The target was a DUF309 domain-containing protein from a Deltaproteobacteria bacterium.

Target sequence: MAAARFPTGFGAAVRRFNAGEFFEAHEGFEELLDEVEGDDRWNLLVALIQVAVGYHKLTSDHPGAARMLRLGAEKLAAFPPIAWGVAVERLRRRIAEDLAALETGGAVGPWPAGAPPRIELVKGGPAAGAG

Starting nanobody (VHH), numbered sequentially along the chain: QVQLVESGGGLVQPGGSLRLSCAASGFTIEFMWMNWYRQVPGQGLEWVTSIRLFGRTKYADSVKGRFTVSRDNPKSTVSLQMNSLKPEDTGVYYCMAKNIFNKGDRHWGQGTQVTVSS

Computed backbone of the complex, before any changes:
């Protein structure tokens, strides 16, 4: 449903993210950038790219994961709690939890504090196709 | 100061090869889409190839199988290996860096001449 507010392929990139395929998810979001030039969807996609890259770095033990996650979360803060069918606030809260765990020396993956991170798409209100 | 400098152009016979280099200074290329464009005589500016953040590549149909782009992020360089060169590949080749995190943030080099002629 939220995929209908973005170009074809957004839902697939979200599904890759939610499956823990963060590298592939970022590639999917990157492919969509040229199709949304000139509006706020660009900034949302960039934020999602940064989040996916951050979690990729985290799960592949690369440096810079926390910095990338913070940059993505900062961009998401400019959006309402639900933006373009994306549950932005829920994602931001999860990123904050993971960053806090990293600061206290806790392992974040495989997700010892809870379920893996998710990009949640809001299906029900507004209904698909509502103007 | 932010700068891109291309090198490696020259004169080569049809069927020959050249390797172009693009060196960035004043910024890192890690989160840049890196691109090659060319200005072919009698035609406008033409996209040739792109290499994305983690190395995924795209090529114009006219160069697929003959050109290979690569990046070395620690050295802040991008290379374009051009094989099986044809007269229609003649032109000025430009490197361009696009920062996808800052909309509109693009950096162009000054170009390097490639001439393919008998």
């Amino acid at each position: 449903m939220a995929a209908a507010r973005f170009p074809t392929g957004f839902g697939a990139a979200v599904r890759r993210f939610n499956a823990g395929e963060f590298f592939e998810a970022h590639e999917g979001f990157e492919e969509l950038l040229d199709e949304v030039e000139g509006d706020d969807r660009w900034n949302l996609l960039v934020a999602l790219i940064q989040v996916a890259v951050g979690y990729h770095k985290l799960t592949s033990d690369h440096p810079g994961a926390a910095r990338m996650l913070r940059l993505g979360a900062e961009k998401l803060a400019a959006f309402p709690p639900i933006a373009w069918g994306v549950a932005v606030e829920r994602l931001r809260r999860r990123i904050a939890e993971d960053l806090a765990a990293l600061e206290t020396g806790g392992a974040v993956g495989p997700w010892p504090a809870g379920a893996p991170p998710r990009i949640e798409l809001v299906k029900g209100g507004p209904a698909a196709g509502a103007g | 100061q932010v700068q891109l400098v291309e090198s490696g152009g020259g004169l080569v016979q049809p069927g020959g090869s050249l390797r172009l280099s693009c060196a960035a200074s004043g910024f890192t290329i890690e989160f840049m889409w890196m691109n090659w464009y060319r200005q072919v005589p009698g035609q406008g500016l033409e996209w040739v190839t792109s290499i994305r953040l983690f190395g995924r590549t795209k090529y114009a149909d006219s160069v697929k199988g003959r050109f290979t782009v690569s990046r070395d992020n620690p050295k802040s360089t991008v290379s374009l290996q051009m094989n099986s060169l044809k007269p229609e590949d003649t032109g000025v080749y430009y490197c361009m860096a696009k920062n996808i995190f800052n909309k509109g943030d693009r950096h162009w080099g000054q170009g390097t001449q490639v001439t393919v002629s008998s």

All structures and binding effects described here came from computation, and none was measured.

## Trial 1: Positions 31, 99 and 106

The starting nanobody, the first template, received three changes: phenylalanine 31 to tyrosine in CDR1, and asparagine 99 to aspartate and arginine 106 to lysine in CDR3. Phe31 had rested against the target's Val53 and Met68, while the other two had no lasting contact.

The variant came out ahead in the prediction and became the template. Tyr31 kept Met68 and traded Val53 for packing and a hydrogen bond with the target's Lys57, and the binder's Ile100 now met the target's Trp42. Tyrosine adds a hydroxyl without giving up the ring, a plausible benefit, though no change was tested alone.

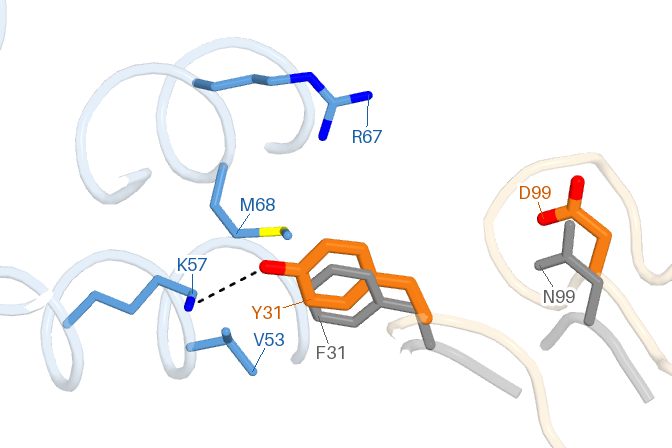
Phenylalanine 31 to tyrosine and asparagine 99 to aspartate, with old side chains gray, new ones orange, and the target's Val53, Lys57, Arg67 and Met68 blue. These views use one predicted model apiece and draw its polar contacts as dashes; the description keeps to bonds found in a majority of the models.

## Trial 2: Positions 32 and 105

This trial paired methionine 32 to valine in CDR1 with aspartate 105 to glutamate in CDR3. Neither old residue touched the target consistently.

The prediction put the pair ahead, and both were carried forward. The new residues made no regular contact either. Elsewhere, the binder's Leu53 gained packing against the target's His26, and its Lys58 lost a salt bridge to Asp34. Any benefit was probably indirect, perhaps through loop shape.

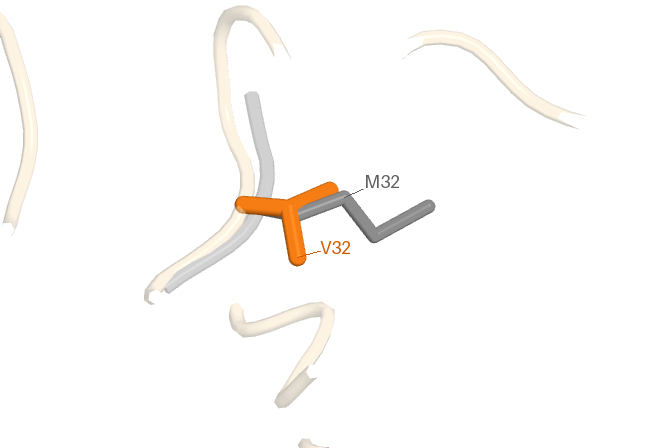
Methionine 32 to valine, with no target residue near enough to draw.

## Trial 3: Positions 31, 54 and 101

The changes were tyrosine 31 to tryptophan, phenylalanine 54 to methionine in CDR2, and phenylalanine 101 to methionine in CDR3. Tyr31 had contacted the target's Lys57 and Met68, and Phe54 its Phe23, His26 and Val53. Phe101 had lain against Val46, Ile49, Gln50 and Met68, with a backbone hydrogen bond to Lys75.

This design came out behind in the prediction and was dropped. Trp31 touched the target's Ile49, Gln50 and Met68 but lost Lys57. Met54 kept the same partners, while Met101 reached only Lys75. New salt bridges elsewhere apparently could not offset the lost hydrogen bonds and ring packing.

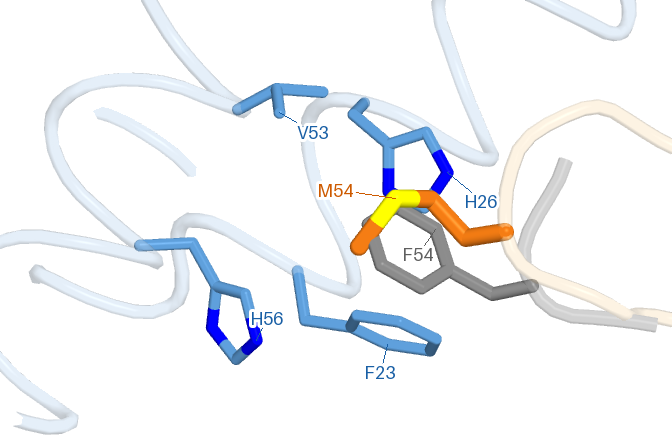
Phenylalanine 54 to methionine beside the target's Phe23, His26, Val53 and His56.

## Trial 4: Position 53

The only change was leucine 53 to threonine in CDR2. Leu53 had packed against the target's His26 and Glu30, with a backbone hydrogen bond to Glu30.

In the prediction, threonine came out far behind. Thr53 hydrogen-bonded to Glu30 but lost both packing contacts. A short polar side chain seemingly could not replace leucine's longer nonpolar surface against this helix.

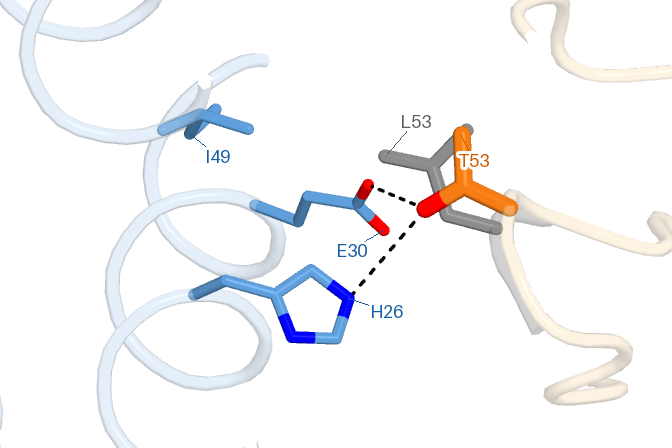
Leucine 53 to threonine near the target's His26, Glu30 and Ile49.

## Trial 5: Positions 52, 53 and 104

Arginine 52 to serine and leucine 53 to isoleucine in CDR2 were combined with glycine 104 to phenylalanine in CDR3. Arg52 had packed on the target's Glu30 and formed a salt bridge with Asp34. Leu53 had met His26 and Glu30, and Gly104 only grazed Trp42.

The combination landed far behind in the prediction. It could not be placed reliably on the target, so its contacts were unknown. Losing arginine's charge or crowding the glycine site may have mattered.

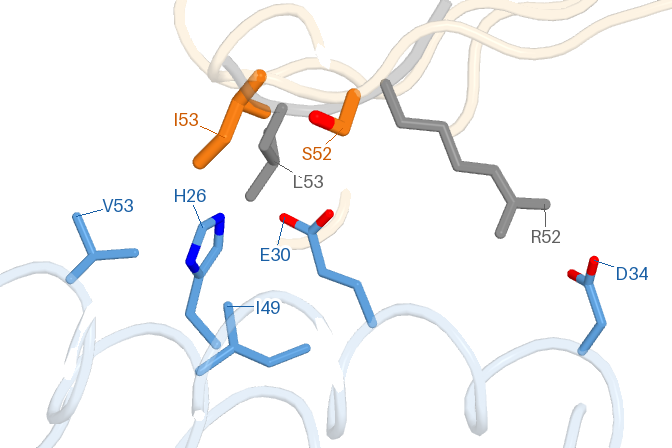
Leucine 53 to isoleucine and arginine 52 to serine, with the target's His26, Glu30 and Asp34.

## Trial 6: Positions 53 and 54

Leucine 53 to serine came with phenylalanine 54 to leucine. Together, the old residues had covered the target's Phe23, His26, Glu30 and Val53.

The prediction placed this variant far behind the template. Ser53, like threonine, hydrogen-bonded to Glu30 without packing. Leu54 kept phenylalanine's partners and added the target's His56. The lost packing at position 53 was a likely cause, though losing the ring may have contributed.

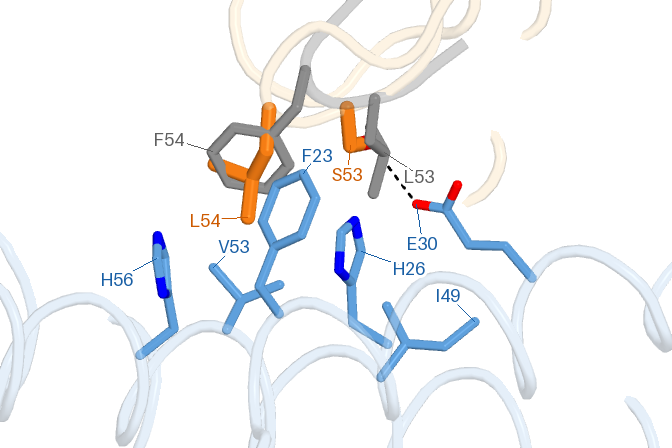
Phenylalanine 54 to leucine and leucine 53 to serine, with the target's Phe23, His26, Glu30 and Val53.

## Trial 7: Position 31

A single change was made, tyrosine 31 to asparagine. Tyr31 had hydrogen-bonded to the target's Lys57 and leaned on both Lys57 and Met68.

Asparagine came out far behind in the prediction. Asn31 merely brushed Met68, and the binder also lost Leu53's backbone bond to Glu30 and Ile100's contact with Trp42. Although asparagine can form hydrogen bonds, it was probably too short to reach Lys57 or fill the ring's space.

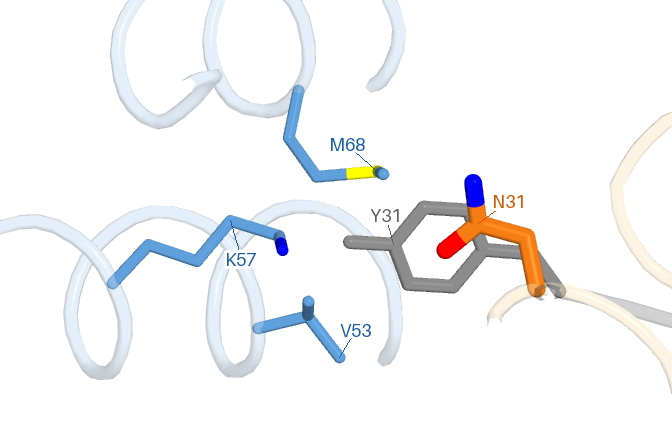
Tyrosine 31 to asparagine beside the target's Val53, Lys57 and Met68.

## Trial 8: Positions 54 and 101

Phenylalanine 54 to methionine returned, now with phenylalanine 101 to tyrosine. The first ring had sat against the target's Phe23, His26 and Val53, the second against Val46, Ile49, Gln50 and Met68.

The pair finished far behind in the prediction, with no dependable binding position. Met54 had still allowed a placement in trial 3, hinting that Tyr101's hydroxyl suited its largely nonpolar surroundings poorly, but the two changes were not separated.

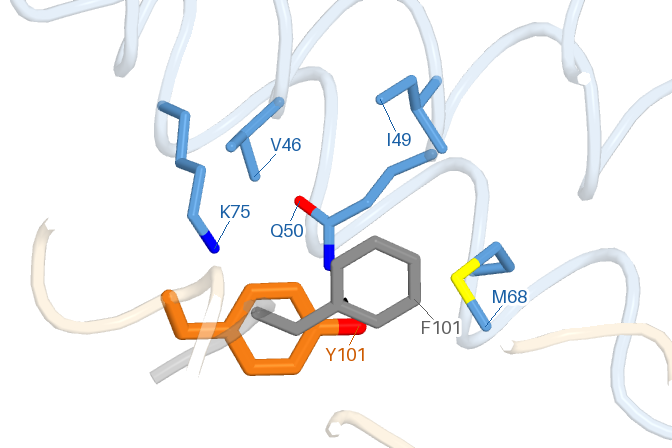
Phenylalanine 101 to tyrosine among the target's Val46, Ile49, Gln50, Met68 and Lys75.

## Trial 9: Positions 54, 56 and 101

This trial combined phenylalanine 54 to leucine, arginine 56 to threonine in CDR2, and phenylalanine 101 to leucine. The rings had covered the target patches around Phe23 and Val46. Arg56 had packed on the target's Glu27, hydrogen-bonded to its backbone and formed a salt bridge with Glu31.

Predicted binding fell far behind the template's. Leu54 retained its patch, but Leu101 only skimmed Val46, Gln50 and Lys75. Thr56 hydrogen-bonded to Glu27 and lost Glu31, and the binder's Tyr31 lost Lys57. Thinner packing and the missing charge were both plausible costs.

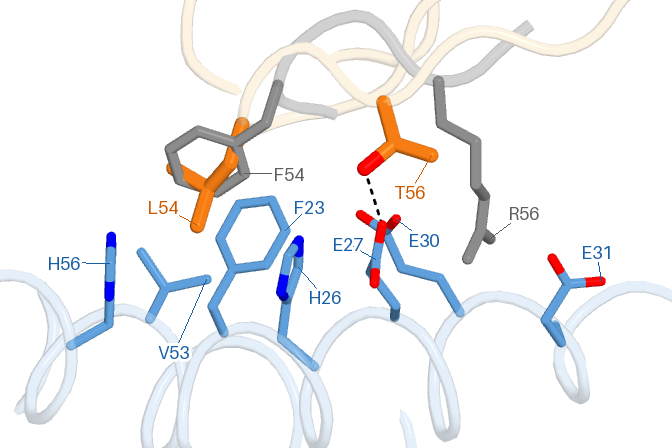
Phenylalanine 54 to leucine and arginine 56 to threonine, with the target's Phe23, His26, Glu27 and Glu31.

## Trial 10: Positions 52 and 53

Arginine 52 to lysine accompanied leucine 53 to isoleucine. Both old residues had packed on the target's Glu30, with Arg52 also bridging to Asp34 and Leu53 touching His26.

Conservative as they were, the changes came out far behind in the prediction. Lys52 kept the salt bridge but no longer packed on Glu30. Ile53 held Glu30 but missed His26, perhaps because isoleucine branches closer to the backbone. Preserving charge and hydrophobicity was apparently not enough.

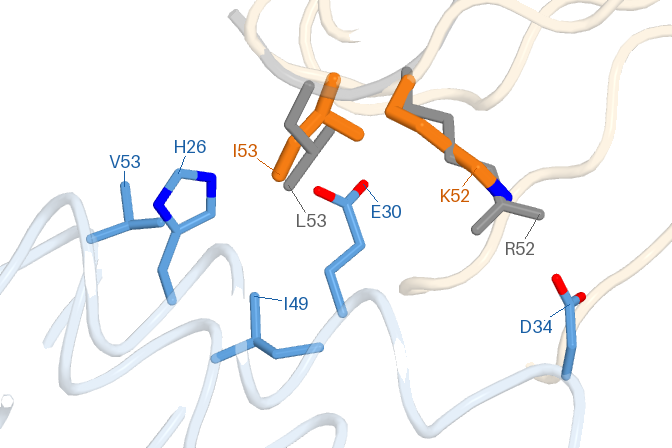
Leucine 53 to isoleucine and arginine 52 to lysine near the target's His26, Glu30 and Asp34.

## Trial 11: Positions 53 and 56

Here the changes were leucine 53 to lysine and arginine 56 to tyrosine. Leu53 had contacted the target's His26 and Glu30, and Arg56 its Glu27 and Glu31.

The variant trailed far behind in the prediction, and its position on the target was uncertain. It may have suffered from putting a charge in a packing site while removing one beside two glutamates.

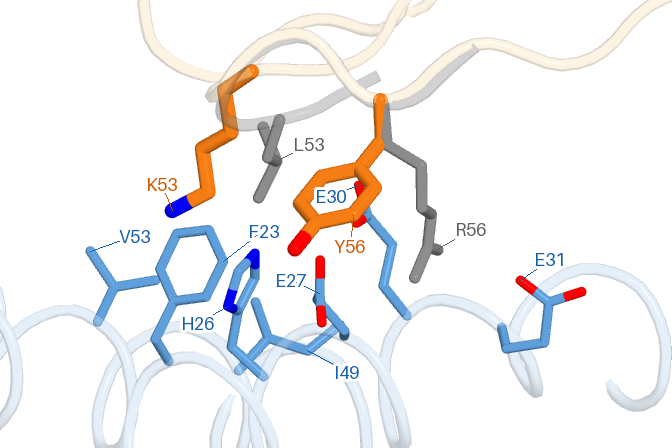
Leucine 53 to lysine and arginine 56 to tyrosine, overlaid on the template's pose by the target's His26, Glu27, Glu30 and Glu31.

## Trial 12: Position 56

Arginine 56 to lysine was tried alone. Arg56 had engaged the target's Glu27 through packing and a hydrogen bond, and Glu31 through a salt bridge.

Lysine came out ahead in the prediction and entered the template. Lys56 kept only the Glu31 salt bridge, suggesting that positive charge mattered more here than touching Glu27. The contacts did not explain the gain itself.

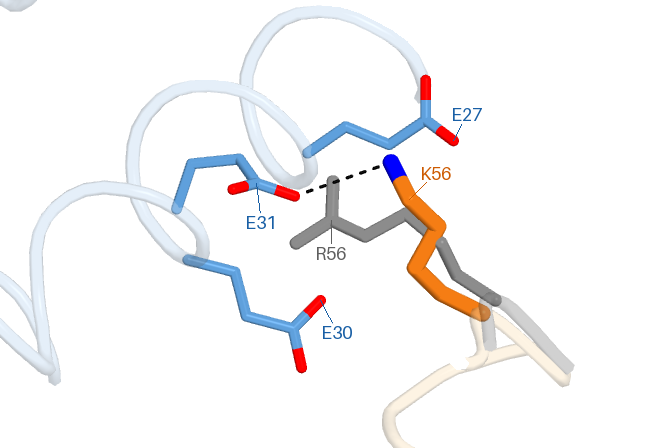
Arginine 56 to lysine beside the target's Glu27, Glu30 and Glu31.

## Trial 13: Positions 54 and 104

Phenylalanine 54 to histidine was paired with glycine 104 to phenylalanine. In the new template, Phe54 had nestled against the target's Phe23, His26, Val53 and His56, while Gly104 scarcely met Trp42.

The prediction left this design far behind and gave it no trustworthy placement. Histidine's polar ring may have suited the patch poorly, or the loop may have needed glycine's small size and flexibility.

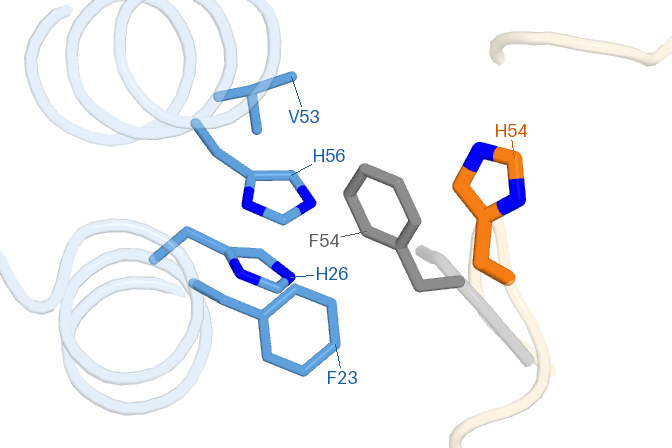
Phenylalanine 54 to histidine, superimposed on the template's pose with the target's Phe23, His26, Val53 and His56.

## Trial 14: Positions 53 and 54

Leucine 53 to tyrosine joined phenylalanine 54 to serine. Leu53 had lain on the target's His26 and Glu30, and Phe54 on the neighbouring patch around Phe23.

Moving the ring one position put the design far behind in the prediction, with no convincing complex. Serine probably left the patch uncovered, and tyrosine may have been too bulky for leucine's place.

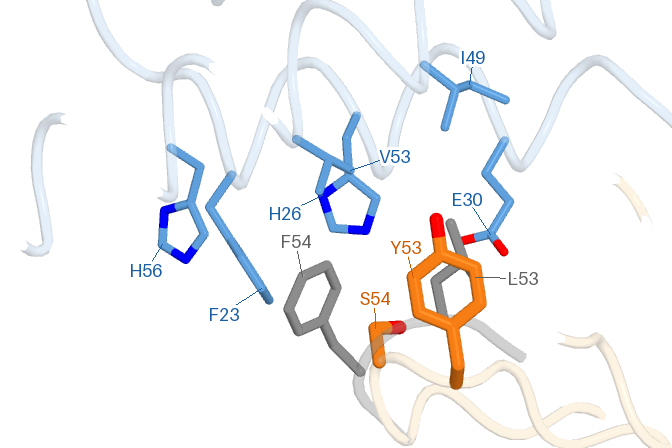
Phenylalanine 54 to serine and leucine 53 to tyrosine, overlaid on the template's pose with the target's Phe23, His26, Glu30 and Val53.

## Trial 15: Positions 31, 52 and 104

The changes were tyrosine 31 to arginine, arginine 52 to phenylalanine and glycine 104 to leucine. Tyr31 had contacted the target's Lys57 and Met68, Arg52 had bridged to Asp34, and Gly104 had grazed Trp42.

This variant came out far behind in the prediction, and its orientation was unresolved. Arg31 could have been repelled by Lys57, Phe52 could form no salt bridge, and Leu104 may have crowded the loop.

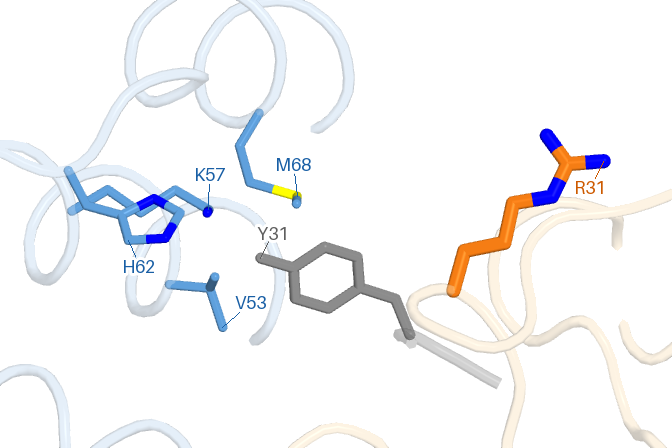
Tyrosine 31 to arginine, laid onto the template's pose near the target's Val53, Lys57, His62 and Met68.

## The final design and what the target wants

The best design came from trial 12. It carried Tyr31, Val32, Lys56, Asp99, Glu105 and Lys106, and came out far ahead of the start in the prediction, with a confidently modelled interface.

Final sequence: QVQLVESGGGLVQPGGSLRLSCAASGFTIEYVWMNWYRQVPGQGLEWVTSIRLFGKTKYADSVKGRFTVSRDNPKSTVSLQMNSLKPEDTGVYYCMAKDIFNKGEKHWGQGTQVTVSS

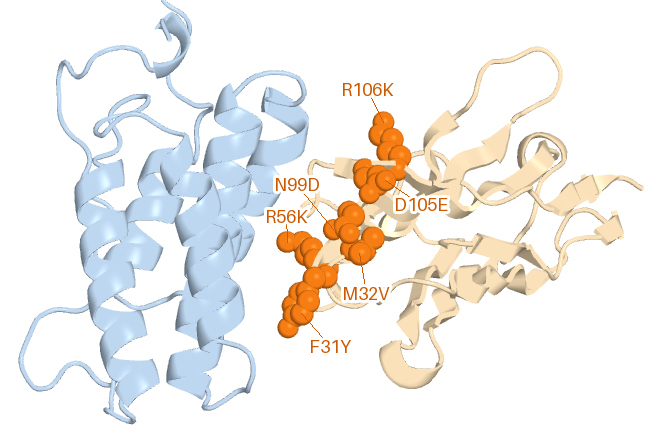
The final complex, with the target pale blue, the binder pale orange and side chains differing from the start as orange spheres.

The predictions favored nonpolar packing on the target's helices. On the binder, that meant Leu53 against His26 and Glu30, Phe54 against Phe23, His26, Val53 and His56, and Phe101 against Val46, Ile49, Gln50 and Met68. Position 31 fared best as tyrosine, spanning the target's Met68 and Lys57. The binder's Trp33, on Glu30 and Leu33, and Ile100, on Trp42, also contributed contacts but were never varied.

The target's acidic residues were matched by positive side chains on the binder: Arg52 for Asp34, Lys56 and Lys58 for Glu31, and Lys98 for Glu37.

The predictions argued most directly against short polar residues at binder positions 31 and 53. Every variant that replaced Arg52, Phe54, Phe101 or Gly104 also fell behind, though always alongside other changes, so the case for keeping each of them was less certain.